User: The target is a transcription factor from Halobacteria: MTNVDNEAEDELRWTADGIEYTPHSMMHKAIVRMDPTKLEMLDGFERTDAGHKFAPEDSNVRVIVSGRDWSEKRILIYGSKSTEEARRHVETIVDRVTEIDHNAELVNGPEIKNIAVNGNLETPIQLEPLTVELTAEGIDVEYEPEQFPAAIVKLETPPVTFLLFSTGKFVIQGLRGFGDIEPAIERIQSLLD

The starting design is a 63-residue minibinder: HELREITPPDIHVGVVFAKFLLGPDGELTEDAKAELRTLLSRYFRFMGLKPEPSKVDLIIAFV

Predicted structure:
């Protein structure tokens, strides 16, 4: 079992050059018009300082409804494996609220806001000399191991952020589409050579 | 200097990173939660983000 995966939910993939990765989970946003006080009338919703939290049954998905504007509440869906899954959760929530607030409606989304990818280059990385080299090439990289044990590499094409660990493990943040995953990994791999 | 606000995508990355730190066999004990709060706060500050307690707690709740 890998450090970042649950075996039952993971689909290992490989780039053409054999770099292992898993598109671990997605984050989506939907915009809904609703009276937020109605959420507290629904089973499973809990008010927090960050918004109304909800964990759907039999799902690893986690939901936050936030924002202060009645006309522009955000339903934030964390951990979905697809936009269809996220849409199902959004529609269920809106349907439940509509039963007690007849004017509630989905305004927009769900829209992908992040795809989280974990991977492993399967070779140790000397992060300090790498950081020196990449900085000299004008790449946006930061590495301060006394503060944080990963190098933070920000790419422009595609525009993503890598967290690189000395073990060769990595996390990609900022992806909006699955088609950018392998290009991003290939880009970081080329910078290591 | 001024730290930026943690956004919903930053929370998502935080959850993924926290699961990475905990490991697949790690148990989310109270000691583990305290350690994750510390490590997540360090991560966010390094990224130039303000580690608001409510958002860090939300991340831990989603692990």
């Amino acid at each position: 079992m890998t450090n970042v995966d649950n075996e039952a939910e993971d689909e290992l993939r490989w780039t053409a050059d054999g770099i292992e990765y898993t598109p671990h989970s997605m984050m989506h946003k939907a915009i809904v018009r609703m009276d937020p006080t109605k959420l507290e009338m629904l089973d499973g919703f809990e008010r927090t300082d960050a918004g109304h939290k909800f964990a759907p049954e039999d799902s690893n998905v986690r939901v936050i409804v936030s924002g202060r504007d009645w006309s522009e509440k955000r339903i934030l869906i964390y951990g979905s494996k697809s936009t269809e899954e996220a849409r199902r959760h959004v529609e269920t929530i809106v349907d439940r609220v509509t039963e007690i607030d007849h004017n509630a409606e989905l305004v927009n989304g769900p829209e992908i806001k992040n795809i989280a990818v974990n991977g492993n280059l399967e070779t140790p990385i000397q992060l300090e000399p790498l950081t020196v080299e990449l900085t000299a090439e004008g790449i946006d990289v930061e590495y301060e191991p006394e503060q944080f044990p990963a190098a933070i590499v920000k790419l422009e094409t595609p525009p993503v952020t890598f967290l690189l660990f000395s073990t060769g493990k990595f996390v990609i943040q900022g992806l909006r589409g699955f088609g950018d995953i392998e290009p991003a990994i290939e880009r970081i791999q080329s910078l290591l050579d | 200097h001024e730290l930026r606000e943690i956004t919903p995508p930053d929370i998502h990355v935080g959850v993924v990173f926290a699961k990475f730190l905990l490991g697949p066999d790690g148990e989310l004990t109270e000691d583990a939660k305290a350690e994750l709060r510390t490590l997540l706060s360090r991560y966010f500050r390094f990224m130039g983000l303000k580690p608001e307690p409510s958002k860090v707690d939300l991340i831990i709740a989603f692990v």

Where do they meet?

Reply: The structures and binding changes described here are computed predictions, not experimental observations. Binder helix 1 lies across the target's strands, with its His12 hydrogen bonding to target Ser25 and Asn114. Helix 2 meets the target loop around Phe148, and helix 3 reaches target Lys53, Arg62, Ile64 and Tyr78. Each mutant is made from, and compared with, the best design so far, the incumbent.

User: What does Leu58→Ala do?

Reply: Leu58, in binder helix 3, rests against target Ile64. The mutant comes out behind in the prediction. Alanine makes no lasting target contact, probably because its methyl group is too short to reach that hydrophobic partner.

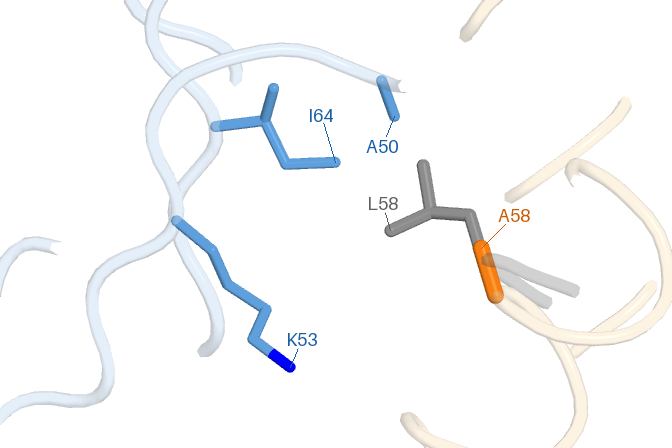
Leu58→Ala, with the old side chain gray, the new one orange, and target Ala50, Lys53 and Ile64 blue. In every panel, a dashed line is a polar contact in that particular model; the discussion ignores those that don't recur across predictions.

User: What about Phe17→Asp together with Phe46→Ile?

Reply: Phe17 in helix 1 touches target Phe148 and Phe165, while Phe46 in helix 2 lies against target Glu142, Tyr143, Glu144, Phe148 and Ile152. Predicted affinity falls sharply. The model cannot place this binder reliably, so its contacts are unknown. Burying a charged aspartate among aromatic rings is a plausible cause, but this pair does not separate the swaps.

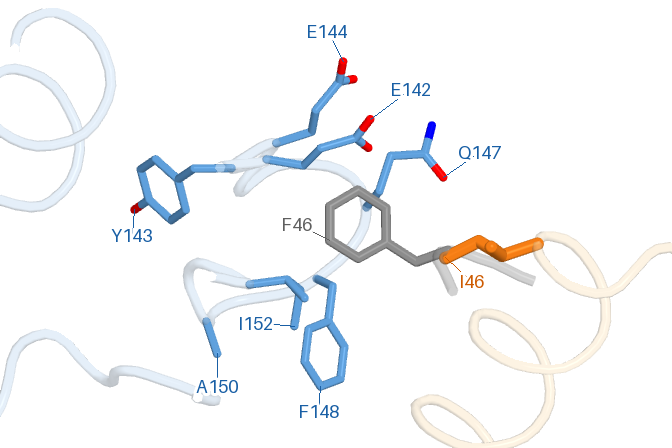
Phe46→Ile, overlaid on the earlier pose, with target residues including Glu142, Glu144, Phe148 and Ile152.

User: How does Leu58→Trp fare?

Reply: This again replaces the leucine beside target Ile64, and the mutant is less likely to bind, by the model. Tryptophan still touches Ile64, and binder Phe20 gains target Val171, so the contacts do not explain the result. With both smaller and larger residues behind, the spot may suit leucine's shape.

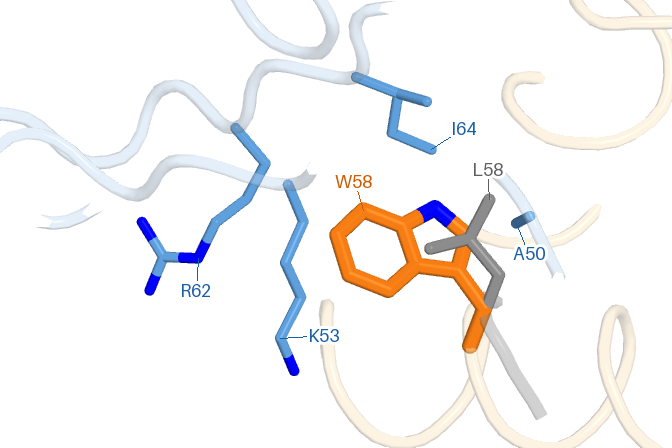
Leu58→Trp beside target Ala50, Lys53, Arg62 and Ile64.

User: And Tyr43→Phe?

Reply: Tyr43, in helix 2, sits against target Phe148 and Leu163. Predicted affinity is essentially unchanged, and tyrosine stays. Phenylalanine keeps both partners, suggesting that the hydroxyl adds little in this design.

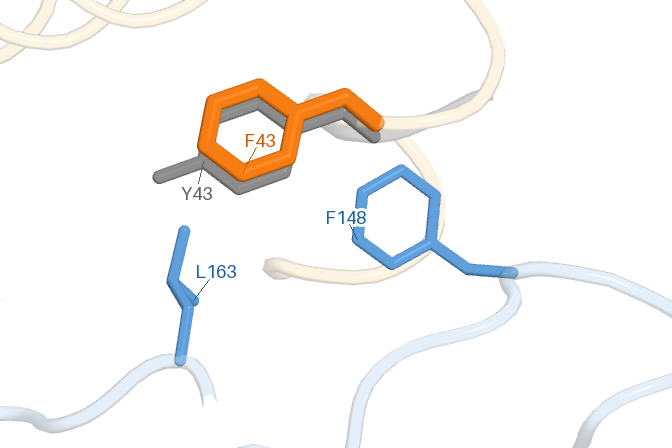
Tyr43→Phe with target Phe148 and Leu163.

User: What happens with Arg42→Lys?

Reply: Arg42, also in helix 2, hydrogen bonds to the backbone of target Glu146 and Gln147. The mutant comes out about level in the prediction, so the starting design remains the incumbent. Lysine only grazes Gln147. Those hydrogen bonds may be worth little, as is common where water can replace them.

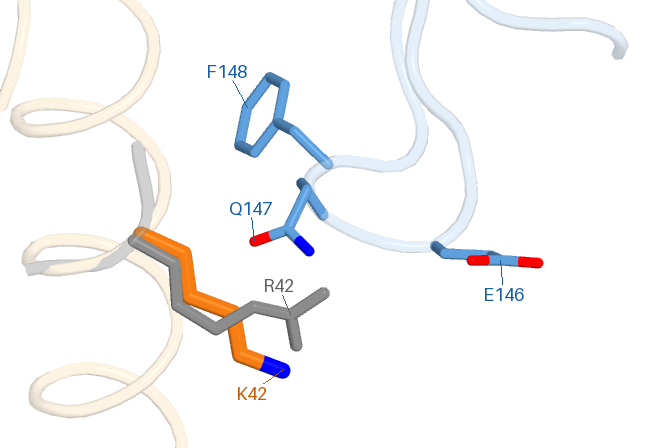
Arg42→Lys near target Glu146, Gln147 and Phe148.

User: What does Val13→Asn change?

Reply: Val13, in helix 1, touches target Gln173. Predicted affinity rises, and this mutant becomes the incumbent. Asparagine keeps that contact and adds a hydrogen bond to target Asn114, although binder His12 loses touch with target Ala116. An amide probably suits these polar neighbors better than valine, whose side chain cannot hydrogen bond.

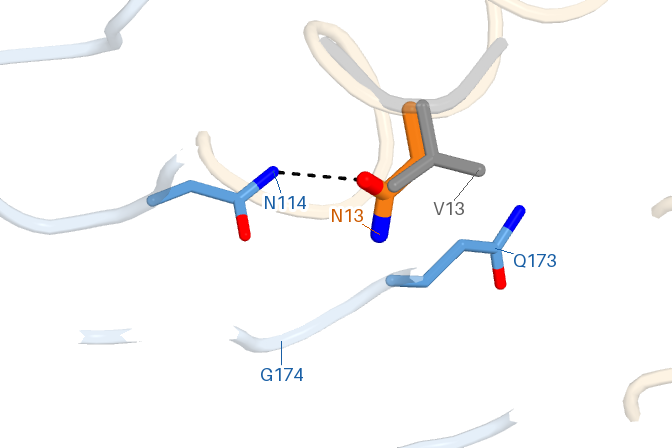
Val13→Asn among target Asn114, Gln173 and Gly174.

User: How about Pro8→Thr with Phe46→Asp?

Reply: Pro8, in helix 1, contacts target Met27 and Leu76, and Phe46 covers the target's Phe148 loop and Ile152. The pair is predicted to destabilize the complex greatly. Threonine keeps only Leu76, while aspartate just brushes target Glu142, Gln147, Phe148 and Ile152. Lost packing and a negative charge near glutamates could both contribute, though neither swap is tested alone.

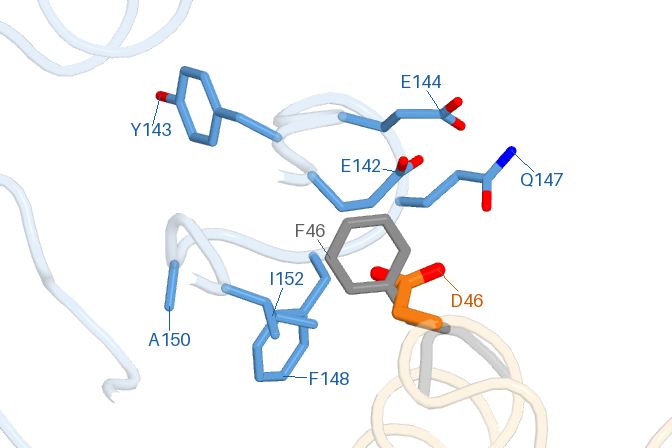
Phe46→Asp with target residues including Glu142, Gln147, Phe148 and Ile152.

User: And Pro9→Trp?

Reply: Pro9, early in helix 1, leans on target Met27. The mutant comes out behind in the prediction. Tryptophan keeps Met27, reaches target Lys113, Asn114 and Arg176, and hydrogen bonds to the Lys113 backbone. These added contacts do not account for the outcome. Perhaps proline's rigidity helps shape the start of the helix.

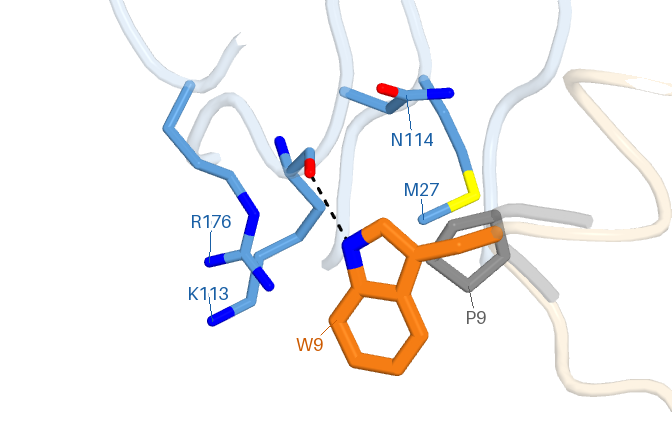
Pro9→Trp beside target Met27, Lys113, Asn114 and Arg176.

User: What does the model make of Phe62→Glu?

Reply: Phe62, in helix 3, nestles among target Lys53, Arg62, Ile64 and Tyr78. The mutant is far less likely to bind, by the model. Glutamate forms salt bridges with target Lys53 and Arg62 but gives up Ile64 and Tyr78, and binder Leu58 also loses Ile64. Charge pairing apparently cannot replace the ring's hydrophobic packing, even with positive residues close by.

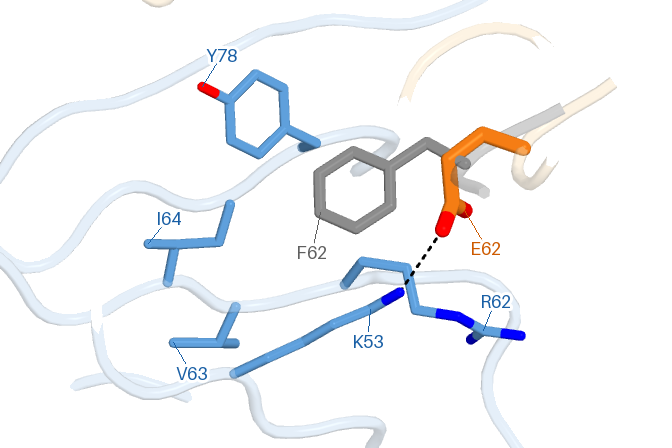
Phe62→Glu with target Lys53, Arg62, Val63, Ile64 and Tyr78.

User: What about Phe17→Leu?

Reply: In the incumbent, Phe17 touches target Phe148. The swap is predicted to stabilize the complex, and it is carried forward alongside Asn13. Leucine keeps Phe148 and also meets target Leu163. Its branched side chain may fit this hydrophobic patch more comfortably than a flat ring.

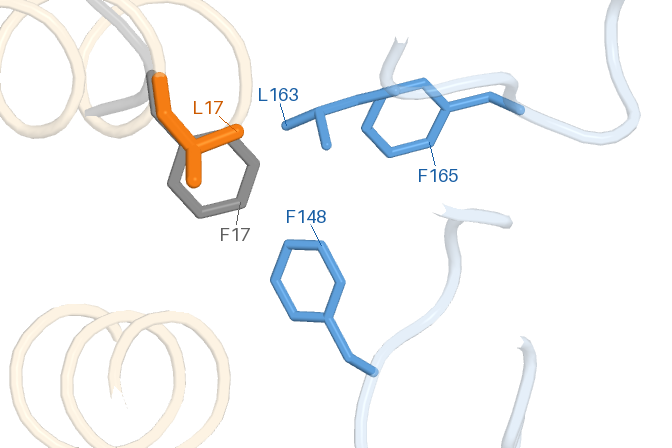
Phe17→Leu near target Phe148, Leu163 and Phe165.

User: How do Ile11→Leu and Phe62→Ala fare together?

Reply: Ile11, in helix 1, touches target Tyr78, as does Phe62, which also contacts target Lys53, Arg62 and Ile64. Predicted affinity falls steeply. Neither replacement holds a steady contact, binder Pro8 and Pro9 lose target Met27, and Pro9 loses target Asn114. Removing the packing around Tyr78 seems to loosen this side of the interface, though each swap's share is unknown.

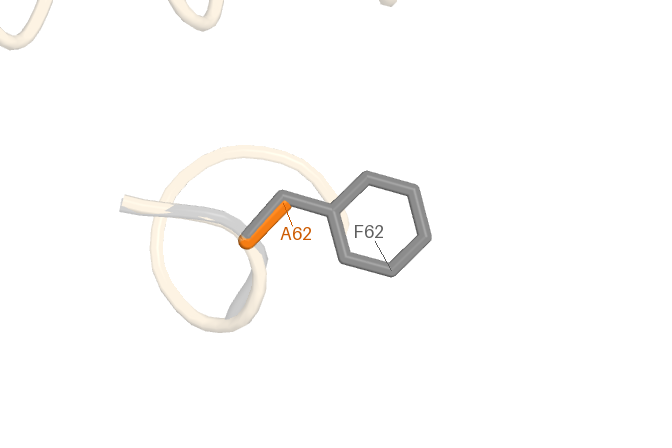
Phe62→Ala, with the old binder overlaid on the new pose and no target residue near enough to draw.

User: And Val16→Tyr?

Reply: Val16, in helix 1, sits on target His24 and Ala116. By the model, this mutant is less likely to bind. Tyrosine retains both, adds target Val117, Asn118 and Val171, and hydrogen bonds to Asn118. The contacts alone offer no explanation, but the larger ring may be awkward to accommodate between helix and strands.

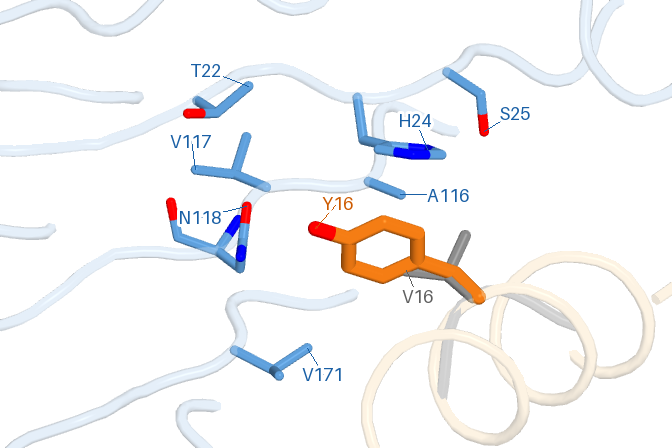
Val16→Tyr among target residues including His24, Ala116, Asn118 and Val171.

User: What does Tyr43→Trp do?

Reply: In the incumbent, Tyr43 contacts target Phe148, Leu163 and Gln173, with a hydrogen bond to Gln173. Predicted affinity holds about steady, and the swap is not kept. Tryptophan preserves Phe148 and the hydrogen bond but drops Leu163, while binder Met47 loses target Ile152. The position appears to tolerate different rings without benefiting from extra bulk.

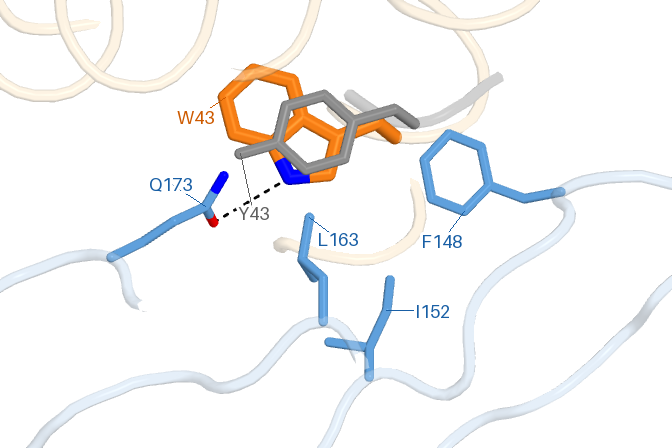
Tyr43→Trp with target Phe148, Ile152, Leu163 and Gln173.

User: How about Lys19→Tyr with Arg42→Leu?

Reply: Lys19, in helix 1, only skims target His24, and Arg42 now rests on target Gln147. The prediction is roughly a tie, so the incumbent stands. Tyrosine likewise skims His24, and leucine keeps Gln147. Neither positive charge seems essential, although opposing effects could cancel.

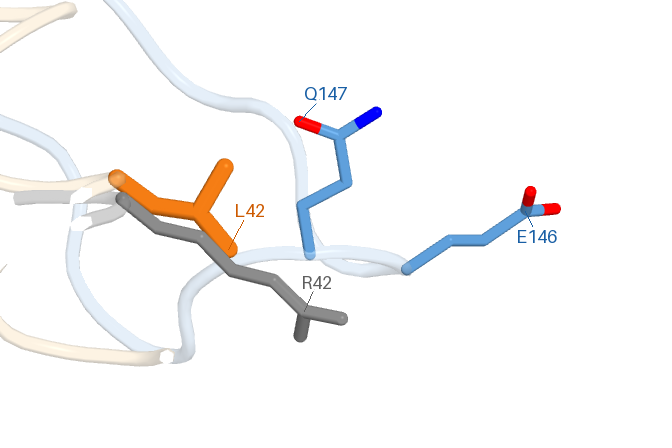
Arg42→Leu beside target Glu146 and Gln147.

User: What happens with Tyr43→Leu and Phe46→Ile?

Reply: Tyr43 touches target Phe148 and Leu163 and hydrogen bonds to target Gln173, while Phe46 now contacts target Glu144, Gln147, Phe148 and Ile152. The mutant comes out ahead in the prediction, and both swaps join the incumbent. Leu43 trades Gln173 for Ile152, keeping its other partners, and Ile46 meets target Glu142, Glu144 and Ile152. Binder Leu21 gains target Phe148, and binder His12 regains target Ala116.

Smaller hydrophobic side chains may let the helices settle around Phe148, but neither swap can be credited alone. Since Ile46 is acceptable here, Asp17 looks the likelier problem in their earlier pairing.

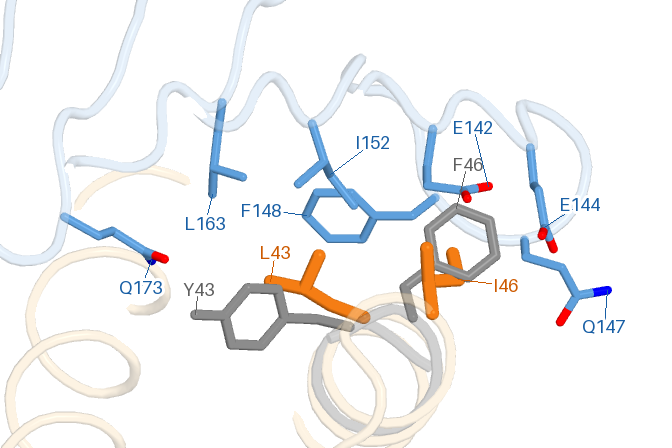
Tyr43→Leu and Phe46→Ile with target residues including Glu144, Phe148, Ile152 and Leu163.

User: And Asn13→Arg?

Reply: Asn13 hydrogen bonds to target Asn114 and touches target Gln173. The swap is predicted to destabilize the complex severely. Arginine keeps both interactions, but binder Pro8 and Pro9 lose target Met27, and Pro9 also loses Asn114. The long, charged side chain may push the start of helix 1 away from the target.

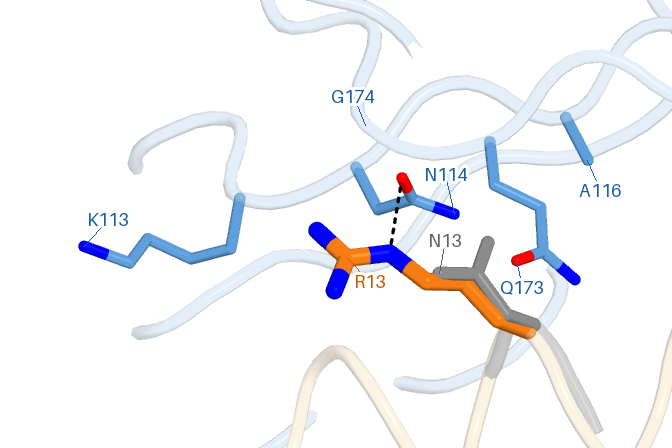
Asn13→Arg among target Lys113, Asn114, Ala116, Gln173 and Gly174.

User: Which design is best overall?

Reply: The incumbent carrying Val13→Asn, Phe17→Leu, Tyr43→Leu and Phe46→Ile comes out far ahead of the start in the prediction, with a confidently modelled interface.

Its sequence is: HELREITPPDIHNGVVLAKFLLGPDGELTEDAKAELRTLLSRLFRIMGLKPEPSKVDLIIAFV

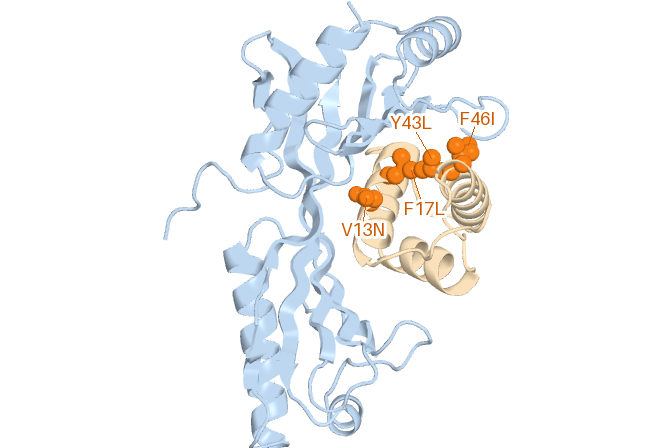
The whole final complex, with the target pale blue, the binder pale orange, and side chains that differ from the start as orange spheres.

User: What does this target want from a binder?

Reply: The predictions favor medium-sized hydrophobic side chains around target Phe148, Ile152 and Leu163: leucine at binder position 17, and Leu43 paired with Ile46. In helix 3, they favor Leu58 against target Ile64 and the Phe62 ring against target Ile64 and Tyr78.

Along helix 1, they favor a compact polar Asn13 facing target Asn114, a small Val16, and keeping Pro9. Binder Pro8, Ile11, His12 and Phe20 also carry contacts, though none is tested alone. Binder positions 19 and 42 appear more permissive.

The predictions argue against bulky replacements at binder positions 9, 13, 16 and 58, alanine at 58, and glutamate at 62. Paired swaps also cast doubt on aspartate at 17 or 46 and alanine at 62. Extra contacts, even hydrogen bonds or salt bridges, do not by themselves raise predicted affinity here, and a side chain's fit appears to matter more.